A methionine at the end of a helix offers a flexible, greasy foothold on this target, an Asp23/Gls24 family envelope stress response protein from Eubacteriales. Nonpolar side chains on a neighboring helix extend the patch, and polar residues line its rim.

Target sequence: MEKRSNKPVGSIKVSDSVIVKMAELATAEIDGVYCRGQAPAPSNTRSKVLGPVRARLGAETAEIHVDIIVLEGYNAVNVAENVQKSIKSAIQSMTNFTVTKVDVNVAGIKFKESAE

The binder starts as a 64-residue, three-helix miniprotein: SDIDDEKEIIIEIIEIAKERAEENGNDKAAEILQIALRQLNGAKDLSDEALDKLLKIVFKIFRS

Backbone model:
């Protein structure tokens, strides 16, 4: 019977909750992403990102999936690309993980003002 | 209760970032992150604004 301990010393044990939080914060920093803290929004929300963030972790790799809402007037492709860059930069600069995939799904558009 | 769970996640983020700074020989970043850990561990109640500000500081250390 062989007992396996934690990963090798050169690999930090990082929970998916940590990676998800990093990705959420990196997403919320991007201009054009709808953030609940800017408008009347339901309470009990810690994340500034409207959609769910998911991470799939390998030994030293991460695949990130995030759904975003893009504010009206922004180019959705540009916003999505900026989100991808931000997530990859945040995770790779702060951890030993390699981000192998960042899928950004634009799930909708949000008007900047509720004038209807 | 939700703030306690998020506080633990943020502590882990800062610990990971501190270890990364030490590996890179960035002693100033490591010291700043250690100070942040002390503040976070010593604080009974942190607002969402305080947590957000702290994480922005951490991100700024590694994004610039």
């Amino acid at each position: 019977m062989e007992k396996r301990s934690n990963k090798p010393v050169g690999s930090i044990k990082v929970s998916d909750s940590v990676i998800v939080k990093m990705a959420e914060l990196a997403t919320a920093e991007i201009d054009g992403v709808y953030c609940r803290g800017q408008a009347p929004a339901p309470s009990n929300t810690r994340s500034k990102v409207l959609g769910p963030v998911r991470a799939r972790l390998g030994a030293e790799t991460a695949e990130i999936h995030v759904d975003i809402i893009v504010l009206e007037g922004y180019n959705a492709v540009n916003v999505a690309e900026n989100v991808q860059k931000s997530i990859k930069s945040a995770i790779q600069s702060m951890t030993n993980f390699t981000v192998t995939k960042v899928d950004v799904n634009v799930a909708g558009i949000k008007f900047k003002e509720s004038a209807e | 209760s939700d703030i306690d769970d998020e506080k633990e996640i943020i502590i882990e983020i800062i610990e990971i970032a501190k270890e990364r700074a030490e590996e890179n020989g960035n002693d100033k970043a490591a010291e700043i992150l250690q100070i942040a850990l002390r503040q976070l561990n010593g604080a009974k109640d942190l607002s969402d604004e305080a947590l957000d500000k702290l994480l922005k500081i951490v991100f700024k250390i590694f994004r610039s």

Its first helix lays Ile9, Ile13 and Ile16 across a stretch that includes the target's Val14, Val18 and Met22. Its third brings Leu55 against the target's Leu25, and Phe59 and Phe62 against that methionine, Met94. Every structure and outcome here is a computer prediction, and nothing has been measured in a lab. Each variant is compared with the parent sequence, the best design up to that point.

## Variant 1

E6Y/R20P/L55Q/F62W is predicted to be harmful, and yields no reliable pose. The binder gives up Glu6's salt bridge to the target's Lys21 and Arg20's hydrogen bond to Asn96. Proline also tends to break helices, glutamine puts a polar group by the target's Leu25, and tryptophan adds bulk by Met94. Any of these could be responsible.

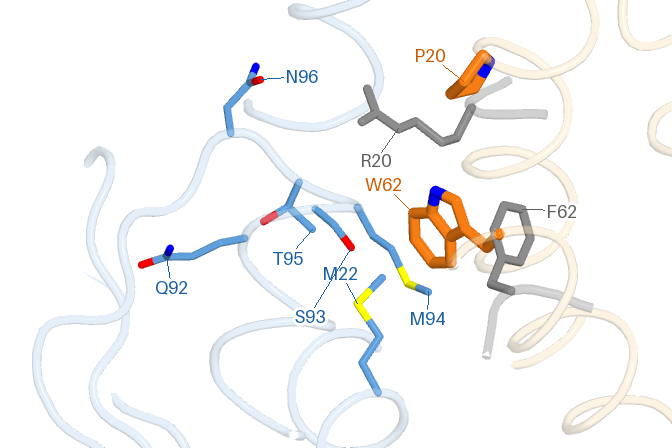
R20P and F62W near the target's Met94 and Asn96, with old side chains gray, new ones orange and target residues blue. Here and below, any dashes link polar atoms that lie close in one sampled model; the description keeps to bonds found in a majority of the models.

## Variant 2

I3V/I13V/F62M is computed to be neutral, so the parent sequence stays. The binder's smaller Val13 still reaches the target's Val18, Lys21 and Met22, and Met62 takes over the contact with Met94. Both sites appear to accept another nonpolar shape. Binder position 3 has no lasting contact, and Glu12 loses its hydrogen bond to the target's Ser15.

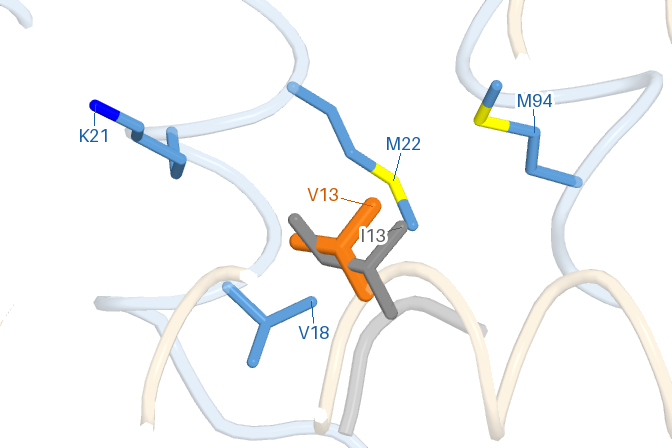
I13V beside the target's Val18, Lys21 and Met22.

## Variant 3

I9G/L55F/K56V is predicted to be harmless but no improvement. Glycine removes most of binder position 9's packing, while Phe55 adds the target's Val18 and Met22 to leucine's contacts and Val56 grazes Leu25. The binder shifts, and its Asp52 replaces Glu6 as the partner of the target's Lys21. Gains and losses may cancel.

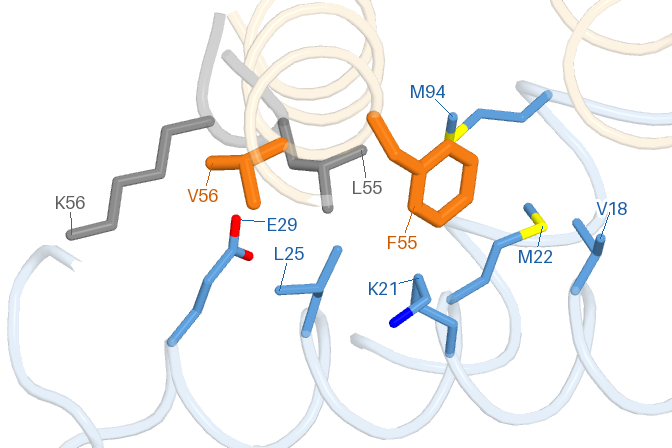
L55F and K56V facing the target's Val18, Lys21, Met22 and Leu25.

## Variant 4

I13V/A17S/R20K/E31A is a better predicted binder and becomes the parent sequence. Like the arginine before it, the binder's Lys20 hydrogen-bonds to the target's Asn96, but it also lies along Ser93, Met94 and Thr95. Val13 keeps its partners, Ser17 brushes the target's Met22 and Met94, and Ala31 makes no stable contact. Lysine's added packing is a plausible source of the gain, though no variant tests it alone.

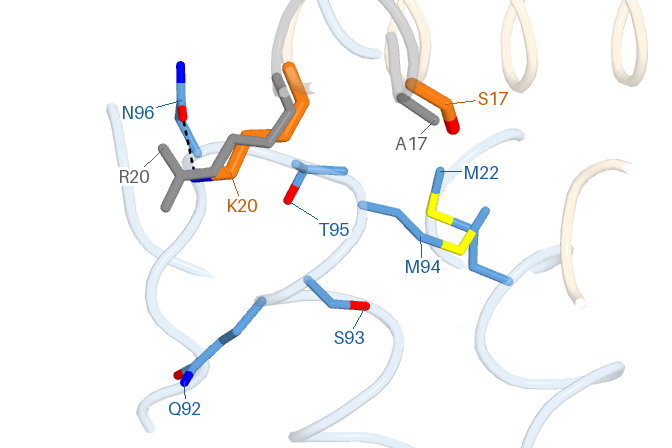
R20K and A17S near the target's Met22 and Ser93 to Asn96.

## Variant 5

I9A/S17I/R63I is computed to be unfavorable, with no dependable placement on the target. In the parent sequence, Arg63 forms a salt bridge with the target's Glu29 and hydrogen bonds with Ser86 and Ser89, which isoleucine cannot do. The binder's Ala9 also offers less packing surface, and Ile17 may crowd the space by the target's two methionines. These effects cannot be separated.

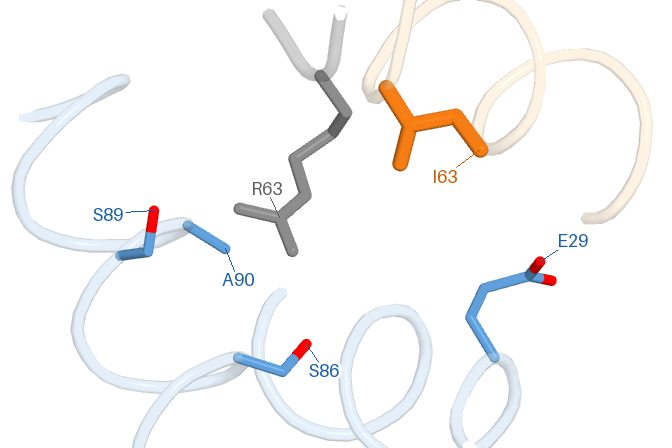
R63I near the target's Glu29, Ser86, Ser89 and Ala90.

## Variant 6

I16N/F59H/F62M is a poorer predicted binder, and its pose is uncertain. The binder's Ile16 normally covers the target's Val14, Val18 and Thr95, while Phe59 sits among Leu25, Ala26, Glu29, Ala90 and Met94. Polar replacements probably suit these largely nonpolar surfaces badly. F62M is less suspect, having been tolerated in variant 2.

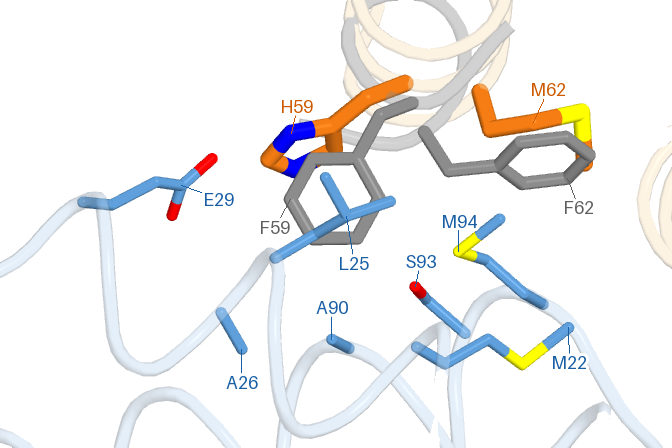
F59H and F62M, laid onto the earlier design's pose, near the target's Leu25, Ala90 and Met94.

## Variant 7

V58T/F62M/R63M is predicted to be very helpful, and all three edits are carried forward. The binder's Met63 abandons arginine's polar bonds and simply rests on the target's Ser89 and Ala90. Met62 stays on Met94, Thr58 grazes it as valine did, and Phe59 loses touch with it. The contacts do not explain so large a gain. Perhaps an unbranched, uncharged side chain fits position 63 without the cost of stripping water from a charge, but the credit belongs to the set.

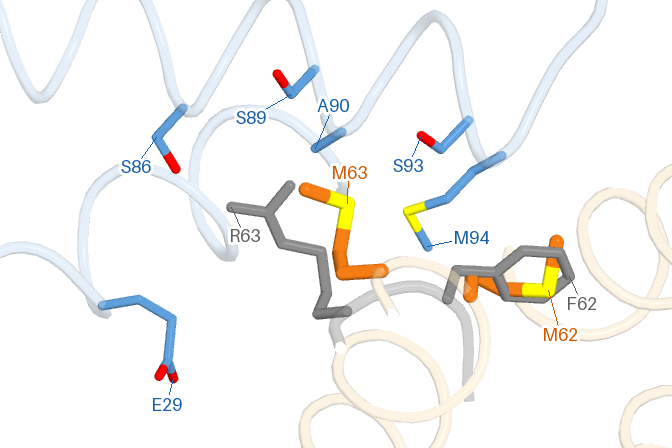
R63M and F62M beside the target's Glu29, Ser89, Ala90 and Met94.

## Variant 8

D5E/L46V makes no computed difference and is set aside. Both edits are conservative, one in the binder's first helix and one in a loop, and neither position holds a contact with the target before or after.

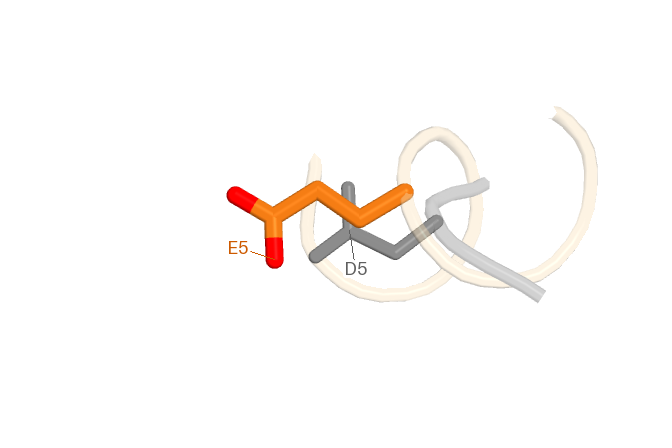
D5E, with no target residue close enough to be drawn.

## Variant 9

E15P/S17A/D52N/F59Y is a much poorer predicted binder, and no trustworthy pose emerges. The binder's Glu15 only skims the target's Ile12, but proline there could distort the first helix. Tyr59 adds a hydroxyl to the ring that lies against the target's Leu25, Ala26 and Ala90. These two seem likelier causes than Ala17, which the starting design had, or the edit to Asp52, which has no stable contact.

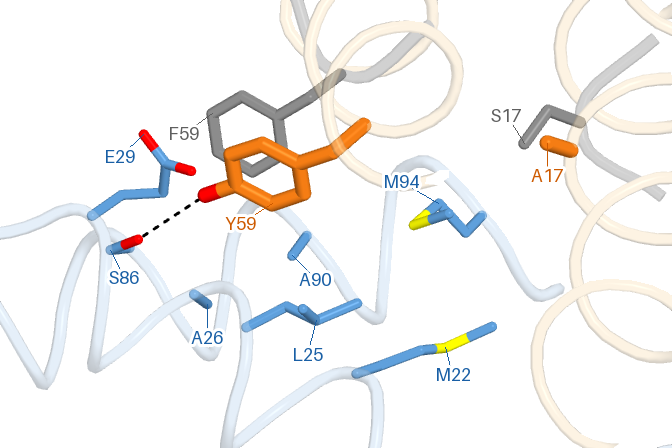
F59Y and S17A near the target's Met22, Leu25, Ala26, Ala90 and Met94.

## Variant 10

E22R/L46V/D48E is predicted to be harmless, with no gain to keep. None of these binder positions engages the target, which probably explains why even a charge reversal at 22 passes unnoticed.

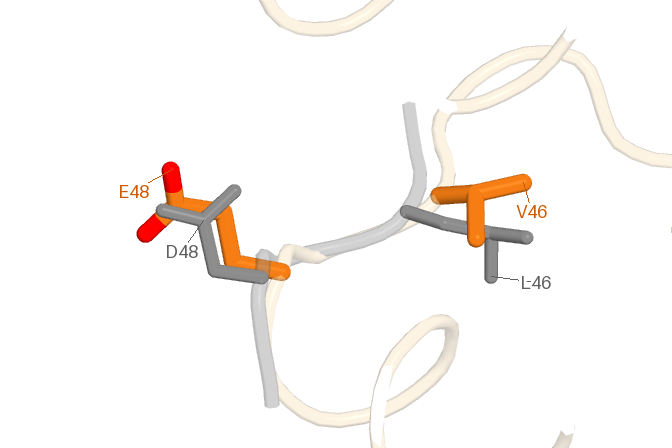
D48E and L46V, with no target residue within drawing range.

## Variant 11

E15K/D48E leaves predicted binding about where it was. Lysine drops binder position 15's faint contact with the target's Ile12, and the binder's Glu12 slips off Val18. Neither contact seems to matter much, and the parent sequence is retained.

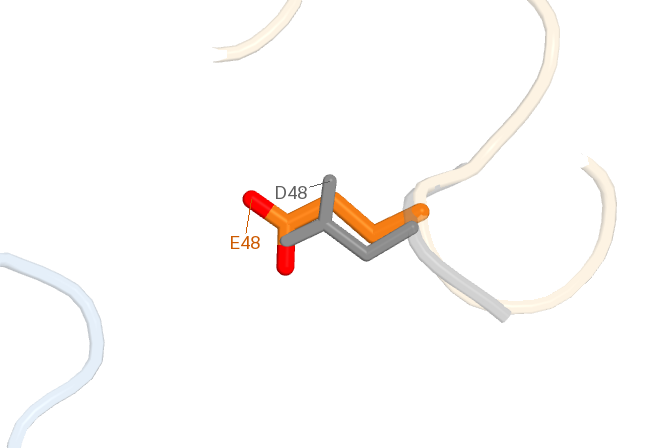
D48E, with the old binder laid onto the new pose and no target residue near enough to show.

## Variant 12

D5E/E12N is computed to be favorable and gives the next parent sequence. The binder's Glu5 makes no lasting contact, and Asn12 only brushes the target's Val18, where glutamate packed. Since D5E was part of a neutral variant, E12N is the likelier contributor. Removing a charge beside a nonpolar residue might help, but no new contact accounts for the result.

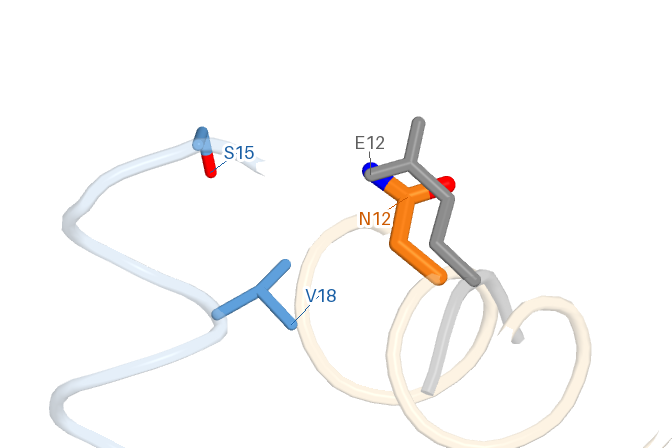
E12N next to the target's Ser15 and Val18.

## Variant 13

D2P/I9V/I16N/R38S is predicted to be very harmful. The binder's Asn16 hydrogen-bonds to the backbone of the target's Met94 and Thr95, but gives up isoleucine's packing on Ile12, Val14 and Val18. The pose shifts, moving the binder's Val9 onto the target's Val14 and Val18 and pulling Val13 off Val18 and Lys21. Binder positions 2 and 38 remain out of contact. The new hydrogen bonds apparently cannot make up for the lost nonpolar fit.

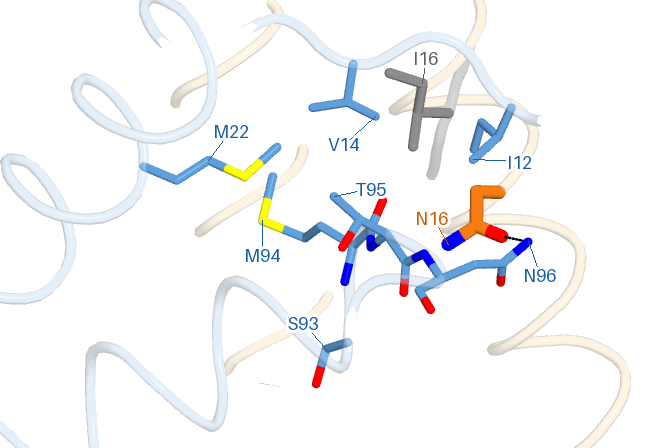
I16N among the target's Ile12, Val14, Met94 and Thr95.

## Variant 14

I9L/E23I/L55V/F59Y is computed to be strongly unfavorable. The binder's Ile23 loses glutamate's hydrogen bond to the target's Asn96 and its packing on Val9. The shorter Val55 no longer reaches the target's Leu25, and Leu9 moves toward Val14, Ser15 and Val18 as the pose shifts. Tyr59 keeps phenylalanine's contacts and adds a hydrogen bond to the target's Glu29, so the damage may well lie elsewhere.

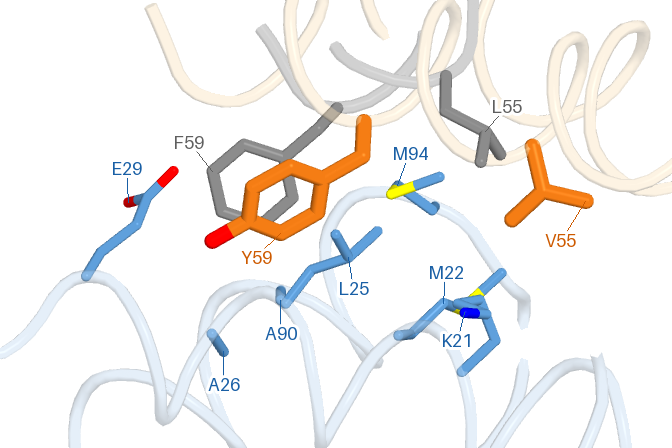
F59Y and L55V facing the target's Lys21, Leu25, Glu29 and Ala90.

## Variant 15

E5H/F59V is a far poorer predicted binder. The binder's Val59 touches the target's Leu25 and Met94 but falls short of Ala26, Glu29 and Ala90, all of which the ring reached. Because binder position 5 has no steady contact either way, the missing bulk at 59 is the probable cause. Being nonpolar does not seem to be enough here.

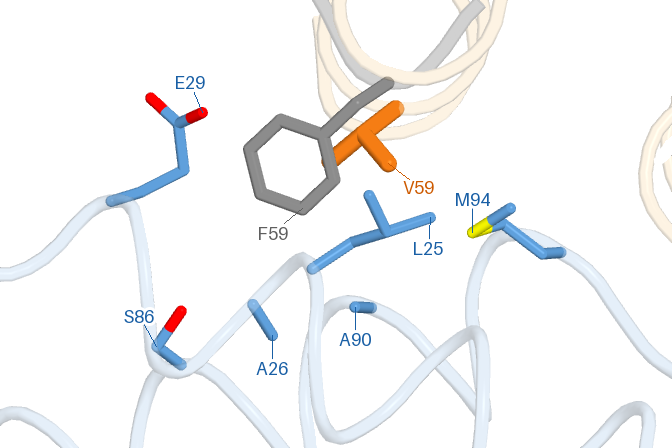
F59V near the target's Leu25, Ala26, Ala90 and Met94.

## Variant 16

I35K/D48E has a neutral predicted effect and is not kept. Lysine puts a charge on the binder's second helix, but neither edited position engages the target.

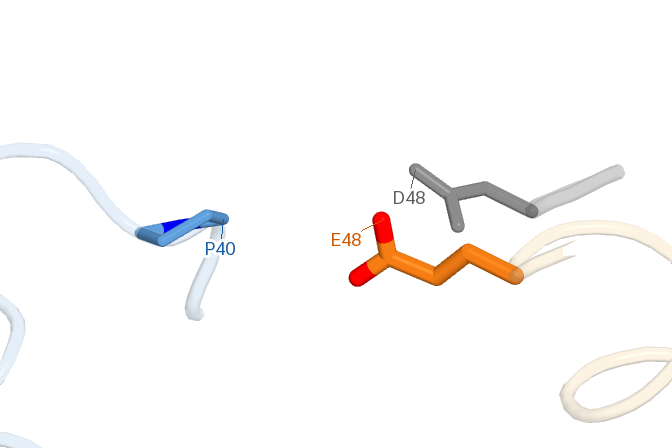
D48E with the target's Pro40.

## What the target wants

The best design is variant 12, which combines the edits of variants 4, 7 and 12. It is a far better predicted binder than the start, and its interface is modelled with confidence.

Final sequence: SDIDEEKEIIINVIEISKEKAEENGNDKAAAILQIALRQLNGAKDLSDEALDKLLKITFKIMMS

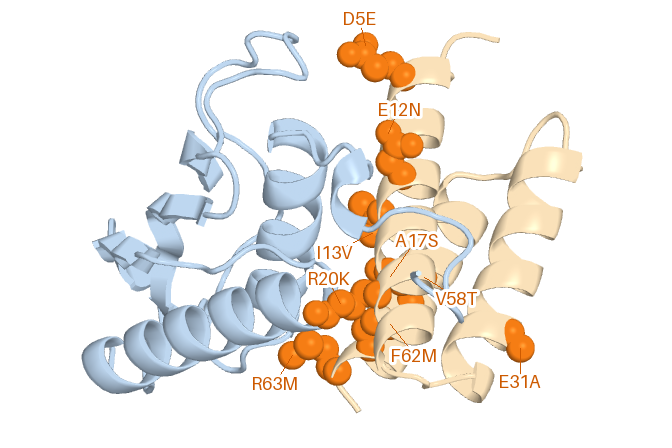
The final complex, with the target pale blue, the binder pale orange and side chains that differ from the start as orange spheres.

The predictions favor a nonpolar center built from the binder's first and third helices. Position 59 does best with phenylalanine, reaching across the target's Leu25, Ala26 and Ala90, and position 16 with isoleucine over Ile12, Val14 and Val18. Valine or isoleucine suits position 13, against the target's Val18 and Met22. Leucine suits 55, against Leu25, and phenylalanine is tolerated there. The best design keeps isoleucine at 9 and places methionines at 62 and 63, on the target's Met94 and on Ser89 and Ala90.

At the rim, the favored binder pairs Glu6 with the target's Lys21, reaches Asn96 with Lys20 and Glu23, and has an uncharged asparagine at 12. Edits confined to positions without target contacts change little.

The predictions argue against proline within the first helix, small or polar residues at 55 and 59, and asparagine at 16, although each was tried only alongside other edits. Around this target's nonpolar patch, they give no reason to trade good packing for an extra hydrogen bond.